Designing a minibinder against very short patch repair endonuclease

A tryptophan, directly after a phenylalanine in one helix, is the landmark of this site on very short patch repair endonuclease, a DNA repair enzyme, here from Alphaproteobacteria. Further aromatic residues, charged side chains and several loops complete the site. The binder was a 91-residue miniprotein with helices and four strands.

Target sequence: MADIVDRQTRSRMMSGIRGKDTKPEMVLRRALHARGFRYRLHGKGVPGRPDMILAKHRAVIFVHGCFWHRHEGCRYATTPATQPEFWQAKFAANVRRDRAACEALMADGWRVATIWECALRKPNQVTATCAALVSWLATGAPSIEIGEGDIRDTE

Starting binder: MSEKERGLKILNKVIKKVKRYVKERNSEVLKDLLEILEDIEEKVKKSDDEIKVKEEEILDHIVGLITLKNGRKFFFAIDLDYDSWEFEEEQ

Predicted structure:
């Protein structure tokens, strides 16, 4: 019996290419770089594979999709109605993995920023989010979480 | 209609929907997902396998679960705001 999902198809699925280069992540990267911040995008042995690593500040930045990473209280953290036990288990596993990565990073002395994609959907949100993140980097505080409700609407 | 025919009909509806987004958005990213879905459709049609598909569109996502006869499960999710997607086997 032929394999319905062959090695070549699995390779495309396992690449995760699309998630690493999502539009919101790229927009934030460009905004930080334009402000003179330098970061690396990958480091072996860094829990959770953060989207950006700012060694100078001993900081990591995660850009989380609200759907997959379950941004509490967010309109974009919808729950599928079909097969609810499957989706709930999938989401719970993601949340557990995110929590474990954050705890491991902080235990190793990293500062952790979590940026929800809902804070990056409009240009004025990107500006406000970037400003808050830059301010946080300067303060030395151990963590920050930024969603659309945490930034001022300048419209 | 057999379970296989019903599953393939649902999969074909998903394929048609993704094709529309590829065209309307000129999306190279969604073309890769389309190829995966079309390959699955073709291989299931040519085999004695079964297929069950559940699909749902919620706000900015299309999600689905594909179950084959041997109990193998695959899920997909398409983020319609960023034209990104995941397609993975559930372990």
């Amino acid at each position: 019996m032929a394999d319905i999902v062959d090695r070549q198809t699995r390779s495309r699925m396992m690449s995760g290419i699309r998630g690493k280069d999502t539009k919101p992540e790229m927009v934030l990267r460009r905004a930080l770089h334009a402000r003179g911040f330098r970061y690396r995008l990958h480091g072996k042995g860094v829990p959770g594979r953060p989207d950006m690593i700012l060694a100078k500040h001993r900081a990591v930045i995660f850009v989380h999709g609200c759907f997959w990473h379950r941004h509490e209280g967010c309109r974009y953290a919808t729950t599928p109605a079909t097969q609810p036990e499957f989706w709930q288990a999938k989401f719970a596993a993601n949340v557990r993995r995110d929590r474990a990565a954050c705890e491991a990073l902080m235990a190793d002395g990293w500062r952790v920023a979590t940026i929800w994609e809902c804070a990056l959907r409009k240009p004025n949100q990107v500006t406000a989010t970037c400003a808050a993140l830059v301010s946080w980097l300067a303060t030395g505080a151990p963590s920050i979480e930024i969603g659309e409700g945490d930034i001022r609407d300048t419209e | 209609m057999s379970e296989k025919e019903r599953g393939l009909k649902i999969l074909n509806k998903v394929i048609k929907k993704v094709k529309r987004y590829v065209k309307e958005r000129n999306s190279e990213v969604l073309k890769d997902l389309l190829e995966i879905l079309e390959d699955i459709e073709e291989k299931v049609k040519k085999s004695d396998d079964e297929i069950k598909v559940k699909e749902e569109e919620i706000l900015d996502h299309i999600v689905g679960l594909i179950t084959l006869k041997n109990g193998r499960k695959f899920f997909f999710a398409i983020d319609l705001d960023y034209d990104s997607w995941e397609f993975e086997e559930e372990q």

All structures and outcomes here came from computational prediction, and none was measured in an assay. Each variant was built on the best design so far and compared with it. Edits always refer to the binder.

1. His61Gln/Glu89Ala weakened predicted affinity for the target. In strand 2, His61 had rested against target Phe67, whereas glutamine hydrogen-bonded to the backbone of target Tyr76. In strand 4, Ala89 exchanged a salt bridge with target Arg10 for contacts with Met13. The binder shifted and lost its helix 2 contacts with target Arg12, so the cost may have been widely spread. Neither edit was kept.

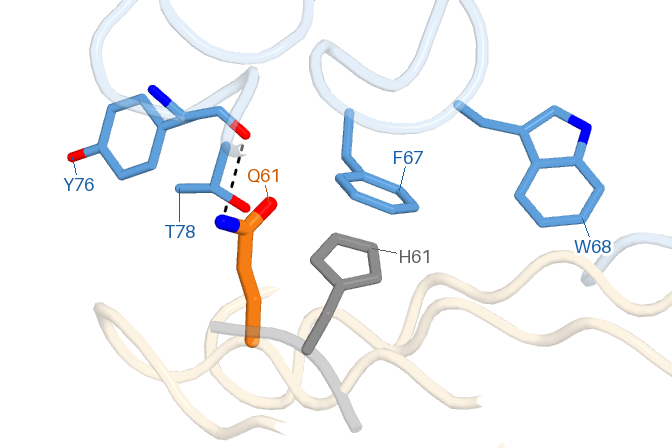
His61Gln near target Phe67, Trp68, Tyr76 and Thr78, with the old side chain gray, the new one orange and target residues blue. Each close-up shows one of several predicted models, with close polar atoms joined by dashes; some don't hold up in repeat predictions, and the text doesn't count them.

2. In the Glu35Lys/Ser47Tyr/Trp85Tyr variant, the predicted interaction was preserved. Lys35, in helix 2, replaced a salt bridge to target Arg12 with a pairing of like charges. Tyr47 reached target Ala2, and Tyr85 hydrogen-bonded to the backbone of target Arg12 and touched Gly16. Gains and losses may have cancelled, and the starting design remained.

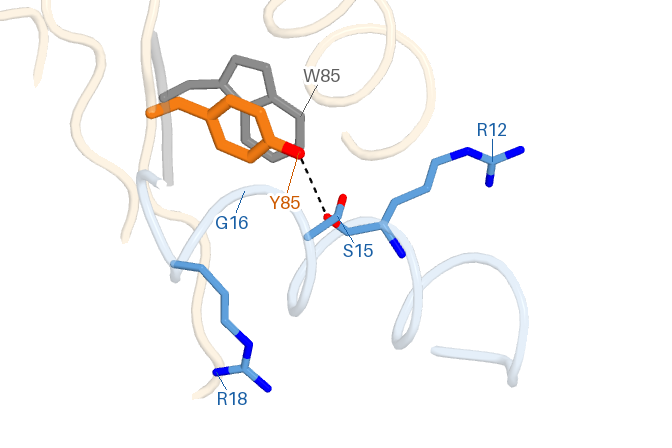
Trp85Tyr near target Arg12, Ser15, Gly16 and Arg18.

3. For Lys54Asp/His61Gln/Ala77Tyr, predicted binding showed a gain. In strand 1, Asp54 added a hydrogen bond to target Gln83. Gln61 again left target Phe67, bonding to Tyr76 and Thr78. In strand 3, Ala77 had touched only target Trp68, but tyrosine spanned both Phe67 and Trp68, a plausible benefit of setting a ring against aromatics. Gln61 had also appeared in a losing variant, and no single edit could be credited. All three were carried forward.

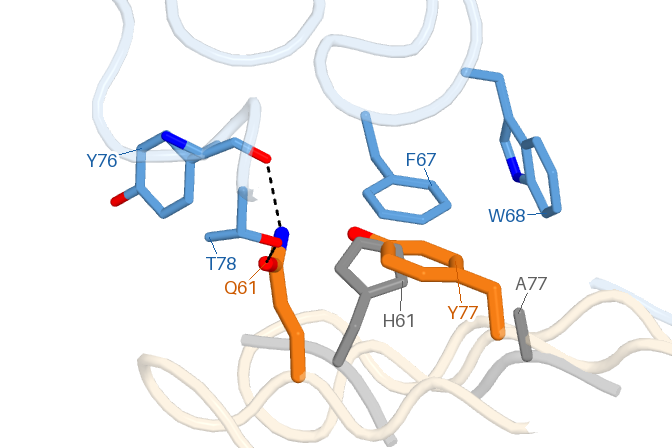
His61Gln and Ala77Tyr near target Phe67, Trp68, Tyr76 and Thr78.

4. Glu56Tyr/Phe74Met was predicted to be a large setback. Glu56, in strand 1, had hydrogen-bonded to the backbone of target Ala81 and Thr82. Tyrosine found other partners, including target Phe67 and Thr78, but lost those bonds, while Met74 gave up target Val5. A carboxylate can accept several hydrogen bonds at once, which probably suited this loop better than a ring. The pair was discarded.

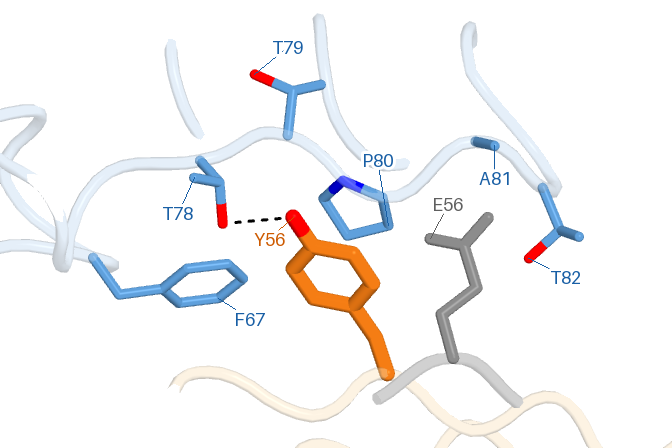
Glu56Tyr near target Phe67 and the loop from Thr78 to Thr82.

5. After Tyr82Leu/Trp85Phe/Phe87Ile, predicted affinity was higher. Leu82, in the loop before strand 4, kept the tyrosine's contacts with target Pro24 and Arg121 and added Glu117. Phe85 only grazed the target, as tryptophan had, and Ile87 still lay against target Met13. Leucine may have fitted better among the proline ring and the stems of the charged residues, though these small differences explained little. All three edits were adopted.

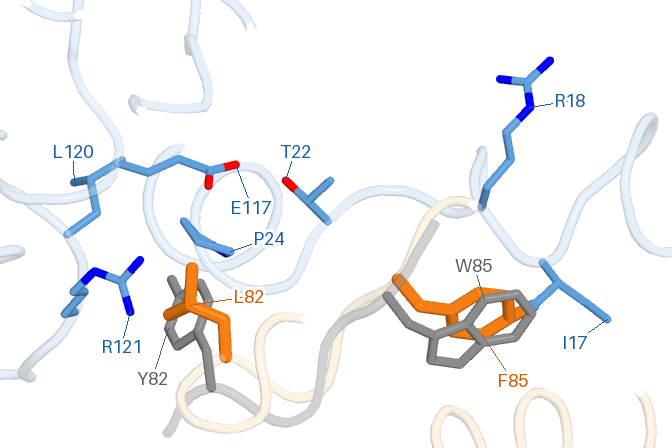
Tyr82Leu and Trp85Phe near target Ile17, Arg18, Thr22, Pro24, Glu117, Leu120 and Arg121.

6. Introduced into the binder, Asp39Glu/Phe75Ala left predicted affinity about the same. Glu39, in helix 2, lost a hydrogen bond to target Thr9 but escaped the like charge of Asp6. In strand 3, Ala75 still touched target Trp68, Phe86 and Trp87, giving up only Lys90. The large ring thus seemed dispensable, but neither edit was retained.

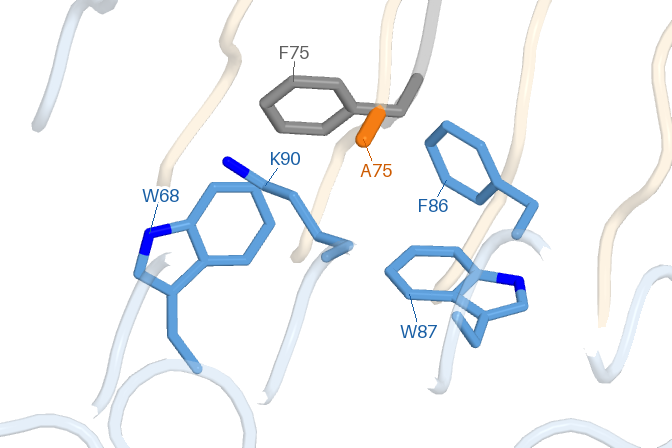
Phe75Ala near target Trp68, Phe86, Trp87 and Lys90.

7. Ile36Glu/Leu68Phe/Phe75Ala improved predicted affinity. The binder settled into a new position. Residue 36 left target Thr9, Arg12 and Met13 for Ile17, residue 68 lost target Ile4, and Ala75 lay against target Phe86 and Trp87. Meanwhile, binder Val29 and Ser84 reached target Thr22. Releasing the target's N-terminal segment may have let strand 4 seat better. Ala75 had brought no gain with its earlier partner, so the credit went to the combination, which was carried forward.

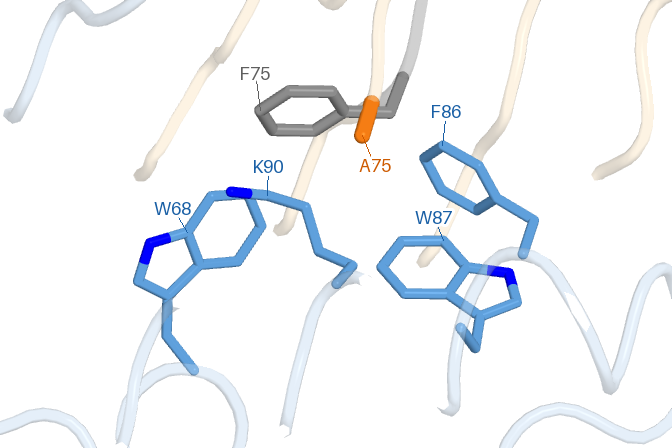
Phe75Ala near target Trp68, Phe86, Trp87 and Lys90.

8. In the Phe76Met/Ser84His/Phe85Ser variant, the predicted interaction was greatly weakened. Position 76 stayed marginal to the interface. His84 hydrogen-bonded to target Glu117 but lost the serine's contact with Thr22. Phe85 had by now lain along target Ile17, Arg18 and Gly19, with a backbone hydrogen bond to Gly19, whereas serine made no lasting contact. The binder moved, plausibly because strand 4 had lost its hold on this loop. The edits were dropped.

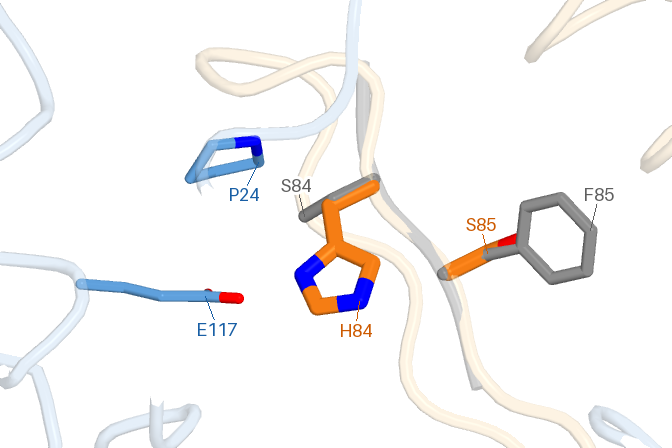
Phe85Ser and Ser84His near target Pro24 and Glu117, with the old binder laid onto the new pose.

9. For Asn70Ser/Asp83Glu, predicted binding showed a gain. Loop position 70 had no stable target contact before or after. At the start of strand 4, Asp83 had only brushed target Thr22 and Lys23, but Glu83 engaged Lys23 through packing, a salt bridge and a backbone hydrogen bond. Binder Ser84 also bonded to target Glu117. Glutamate's extra reach was the likelier cause, although it was not tested alone. Both edits were kept.

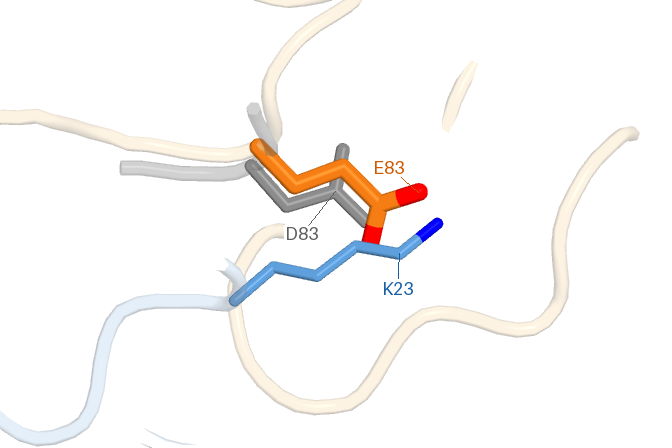
Asp83Glu beside target Lys23.

10. Asp54Glu/Glu90Ala was predicted to be a setback. Glu54 kept the hydrogen bond to target Gln83 but no longer touched Thr82. At the end of strand 4, Ala90 still met target Phe86 but could not form the salt bridge to Lys90. The binder shifted, loosening Glu83 from target Lys23. Either the longer acid or the missing charge could have been responsible, and both were discarded.

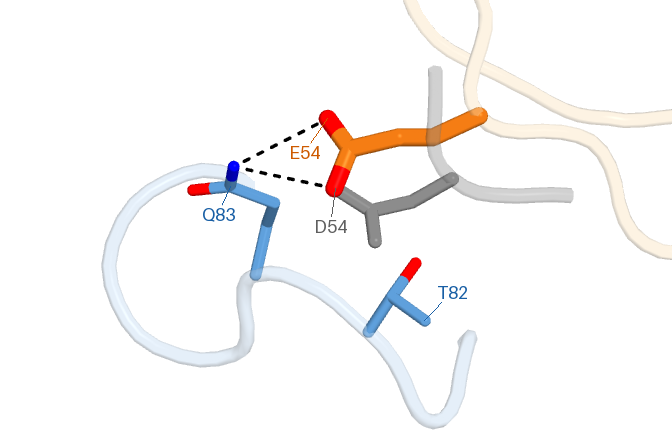
Asp54Glu near target Thr82 and Gln83.

11. After Glu36Gln/Asp39Pro/Glu88Asp, predicted affinity was about the same. Helix positions 36 and 39 had little or no target contact either way. In strand 4, Asp88 lost the glutamate's reach to target Ile17 and Arg18 but kept Trp68 and the salt bridge to Lys90. This suggested that the bridge to target Arg18 was expendable. The best design so far stood.

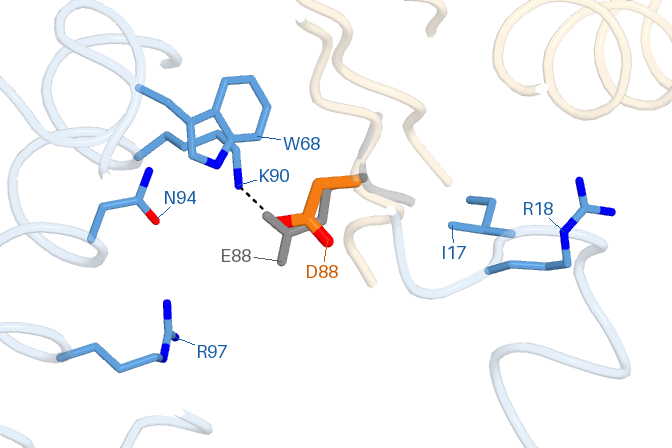
Glu88Asp near target Ile17, Arg18, Trp68, Lys90, Asn94 and Arg97.

12. Introduced into the binder, Ala75Val/Tyr77Arg/Ile87His severely compromised predicted affinity. Val75 added contact with target Trp68, and Arg77 still lay on Phe67 and Trp68, though with a positive charge in place of a ring. His87 lost the backbone hydrogen bonds that isoleucine had made with target Ile17 and Arg18. Binder Glu83 also loosened from target Lys23, so disturbed strand pairing was a plausible cause. None was kept.

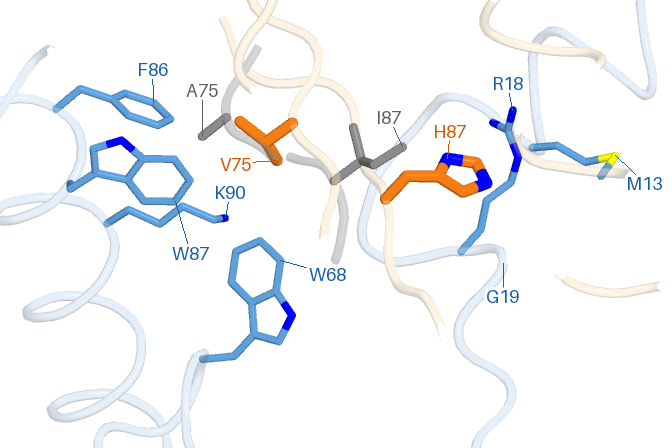
Ala75Val and Ile87His near target Met13, Arg18, Gly19, Trp68, Phe86, Trp87 and Lys90.

13. Ile87Leu/Glu89Ile weakened predicted affinity. Leu87 kept the backbone bond to target Ile17 but lost that to Arg18. Glu89 had no longer been making a steady contact, whereas isoleucine reached target Val5, Arg10 and Met13. The binder shifted, and Glu83 lost its backbone bond to target Lys23. Beta-branched isoleucine favors strands and may have served position 87 better, or the new contacts may have pulled the binder askew. Both edits were dropped.

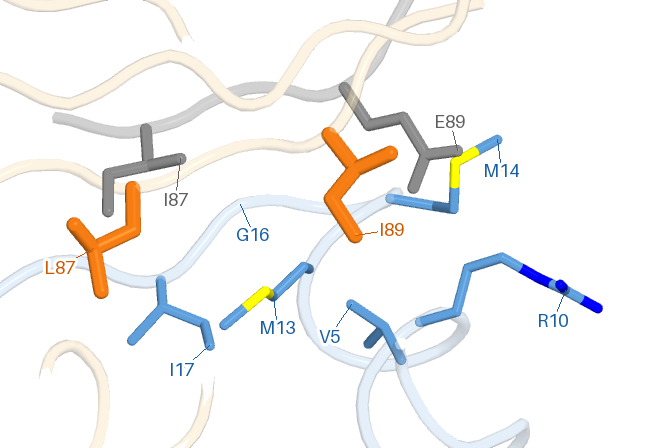
Ile87Leu and Glu89Ile near target Val5, Arg10, Met13, Met14, Gly16 and Ile17.

14. In the Leu82Glu/Ser84Asn variant, the predicted interaction was greatly weakened. Glu82 formed a salt bridge with target Arg121 but abandoned Pro24 and Glu117. Asn84 kept the hydrogen bond to target Glu117 but lost Thr22 and Pro24. Binder Glu83, between them, loosened from target Lys23. Close packing around the proline apparently mattered more than an added charge pair, and the edits were discarded.

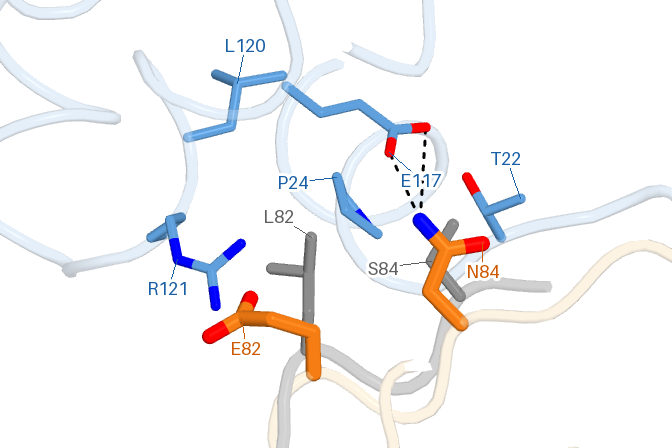
Leu82Glu and Ser84Asn near target Thr22, Pro24, Glu117, Leu120 and Arg121.

15. For Glu56Lys/Leu65Ile/Glu89Lys, predicted binding showed a large loss. Lys56 lost all the glutamate's contacts with target Pro80, Ala81 and Thr82, and its ammonium group cannot accept hydrogen bonds. Ile65, in strand 2, kept target Gln83 and Phe86, while Lys89 gained a backbone bond to target Ser15. The binder shifted. As in variant 4, removing Glu56 was the leading suspect, though not isolated. None was retained.

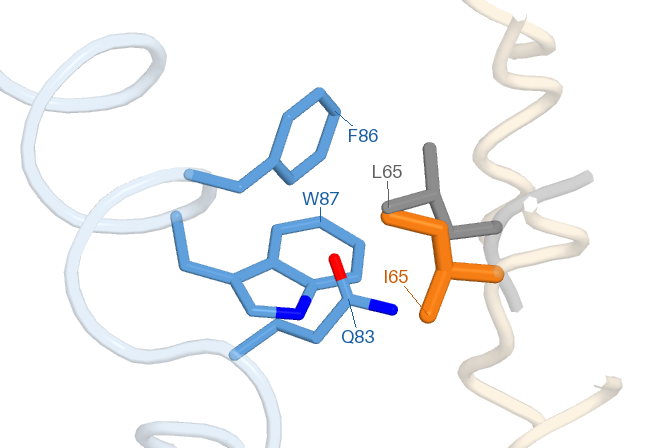
Leu65Ile near target Gln83, Phe86 and Trp87.

16. Glu83Gly/Glu86Arg was predicted to be a setback. Glycine, flexible and lacking a side chain, only grazed target Lys23, and neighboring Ser84 lost target Thr22 and Glu117. Arg86 lay against target Trp68 as glutamate had. The loss therefore seemed to stem from position 83, in agreement with variant 9. Neither edit was kept.

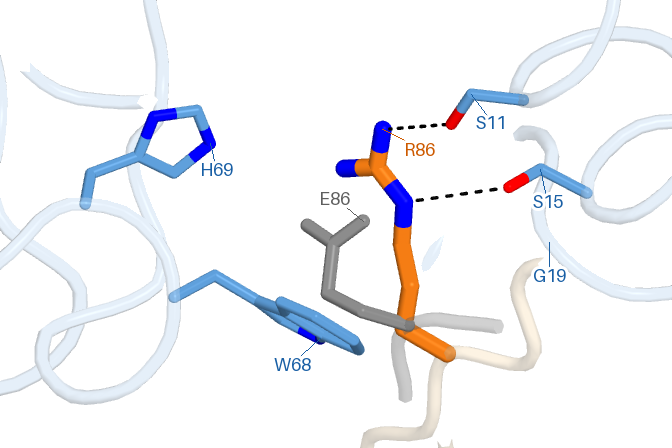
Glu86Arg near target Ser11, Ser15, Gly19, Trp68 and His69.

The best design overall was variant 9, which combined the edits of variants 3, 5, 7 and 9. It was predicted to bind far better than the starting design, with a confidently modelled interface.

Final binder: MSEKERGLKILNKVIKKVKRYVKERNSEVLKDLLEELEDIEEKVKKSDDEIKVDEEEILDQIVGLITFKSGRKFAFYIDLDLESFEIEEEQ

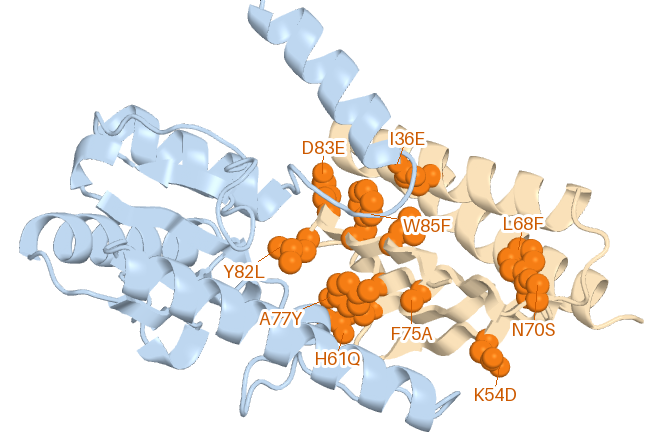
The final complex, with the target pale blue, the binder pale orange and side chains that differ from the start as orange spheres.

The predictions favored a binder that covered the target's aromatic patch and held the loops on either side, although the edits came in groups and individual preferences remain inferences. Over target Phe67, Trp68, Phe86 and Trp87, they favored aromatic Tyr77 with aliphatic Val63 and Leu65, and alanine sufficed at position 75. At the target's Pro80 to Gln83 stretch, they favored the hydrogen-bond acceptors Glu56 and Asp54.

Along target Ile17 to Pro24, the preferred binder residues were nonpolar Leu82, long acidic Glu83 for the target's Lys23, small Ser84, aromatic Phe85 and beta-branched Ile87. Acids at binder positions 88 and 90 paired with target Lys90, and Asp79 with target Arg121.

The predictions argued against variants that replaced Glu56, put a charge at position 82, enlarged Ser84, stripped the side chain from position 83 or the ring from 85, or disturbed the backbone bonds at 87. New contacts with the target's first fifteen residues did not compensate for such losses.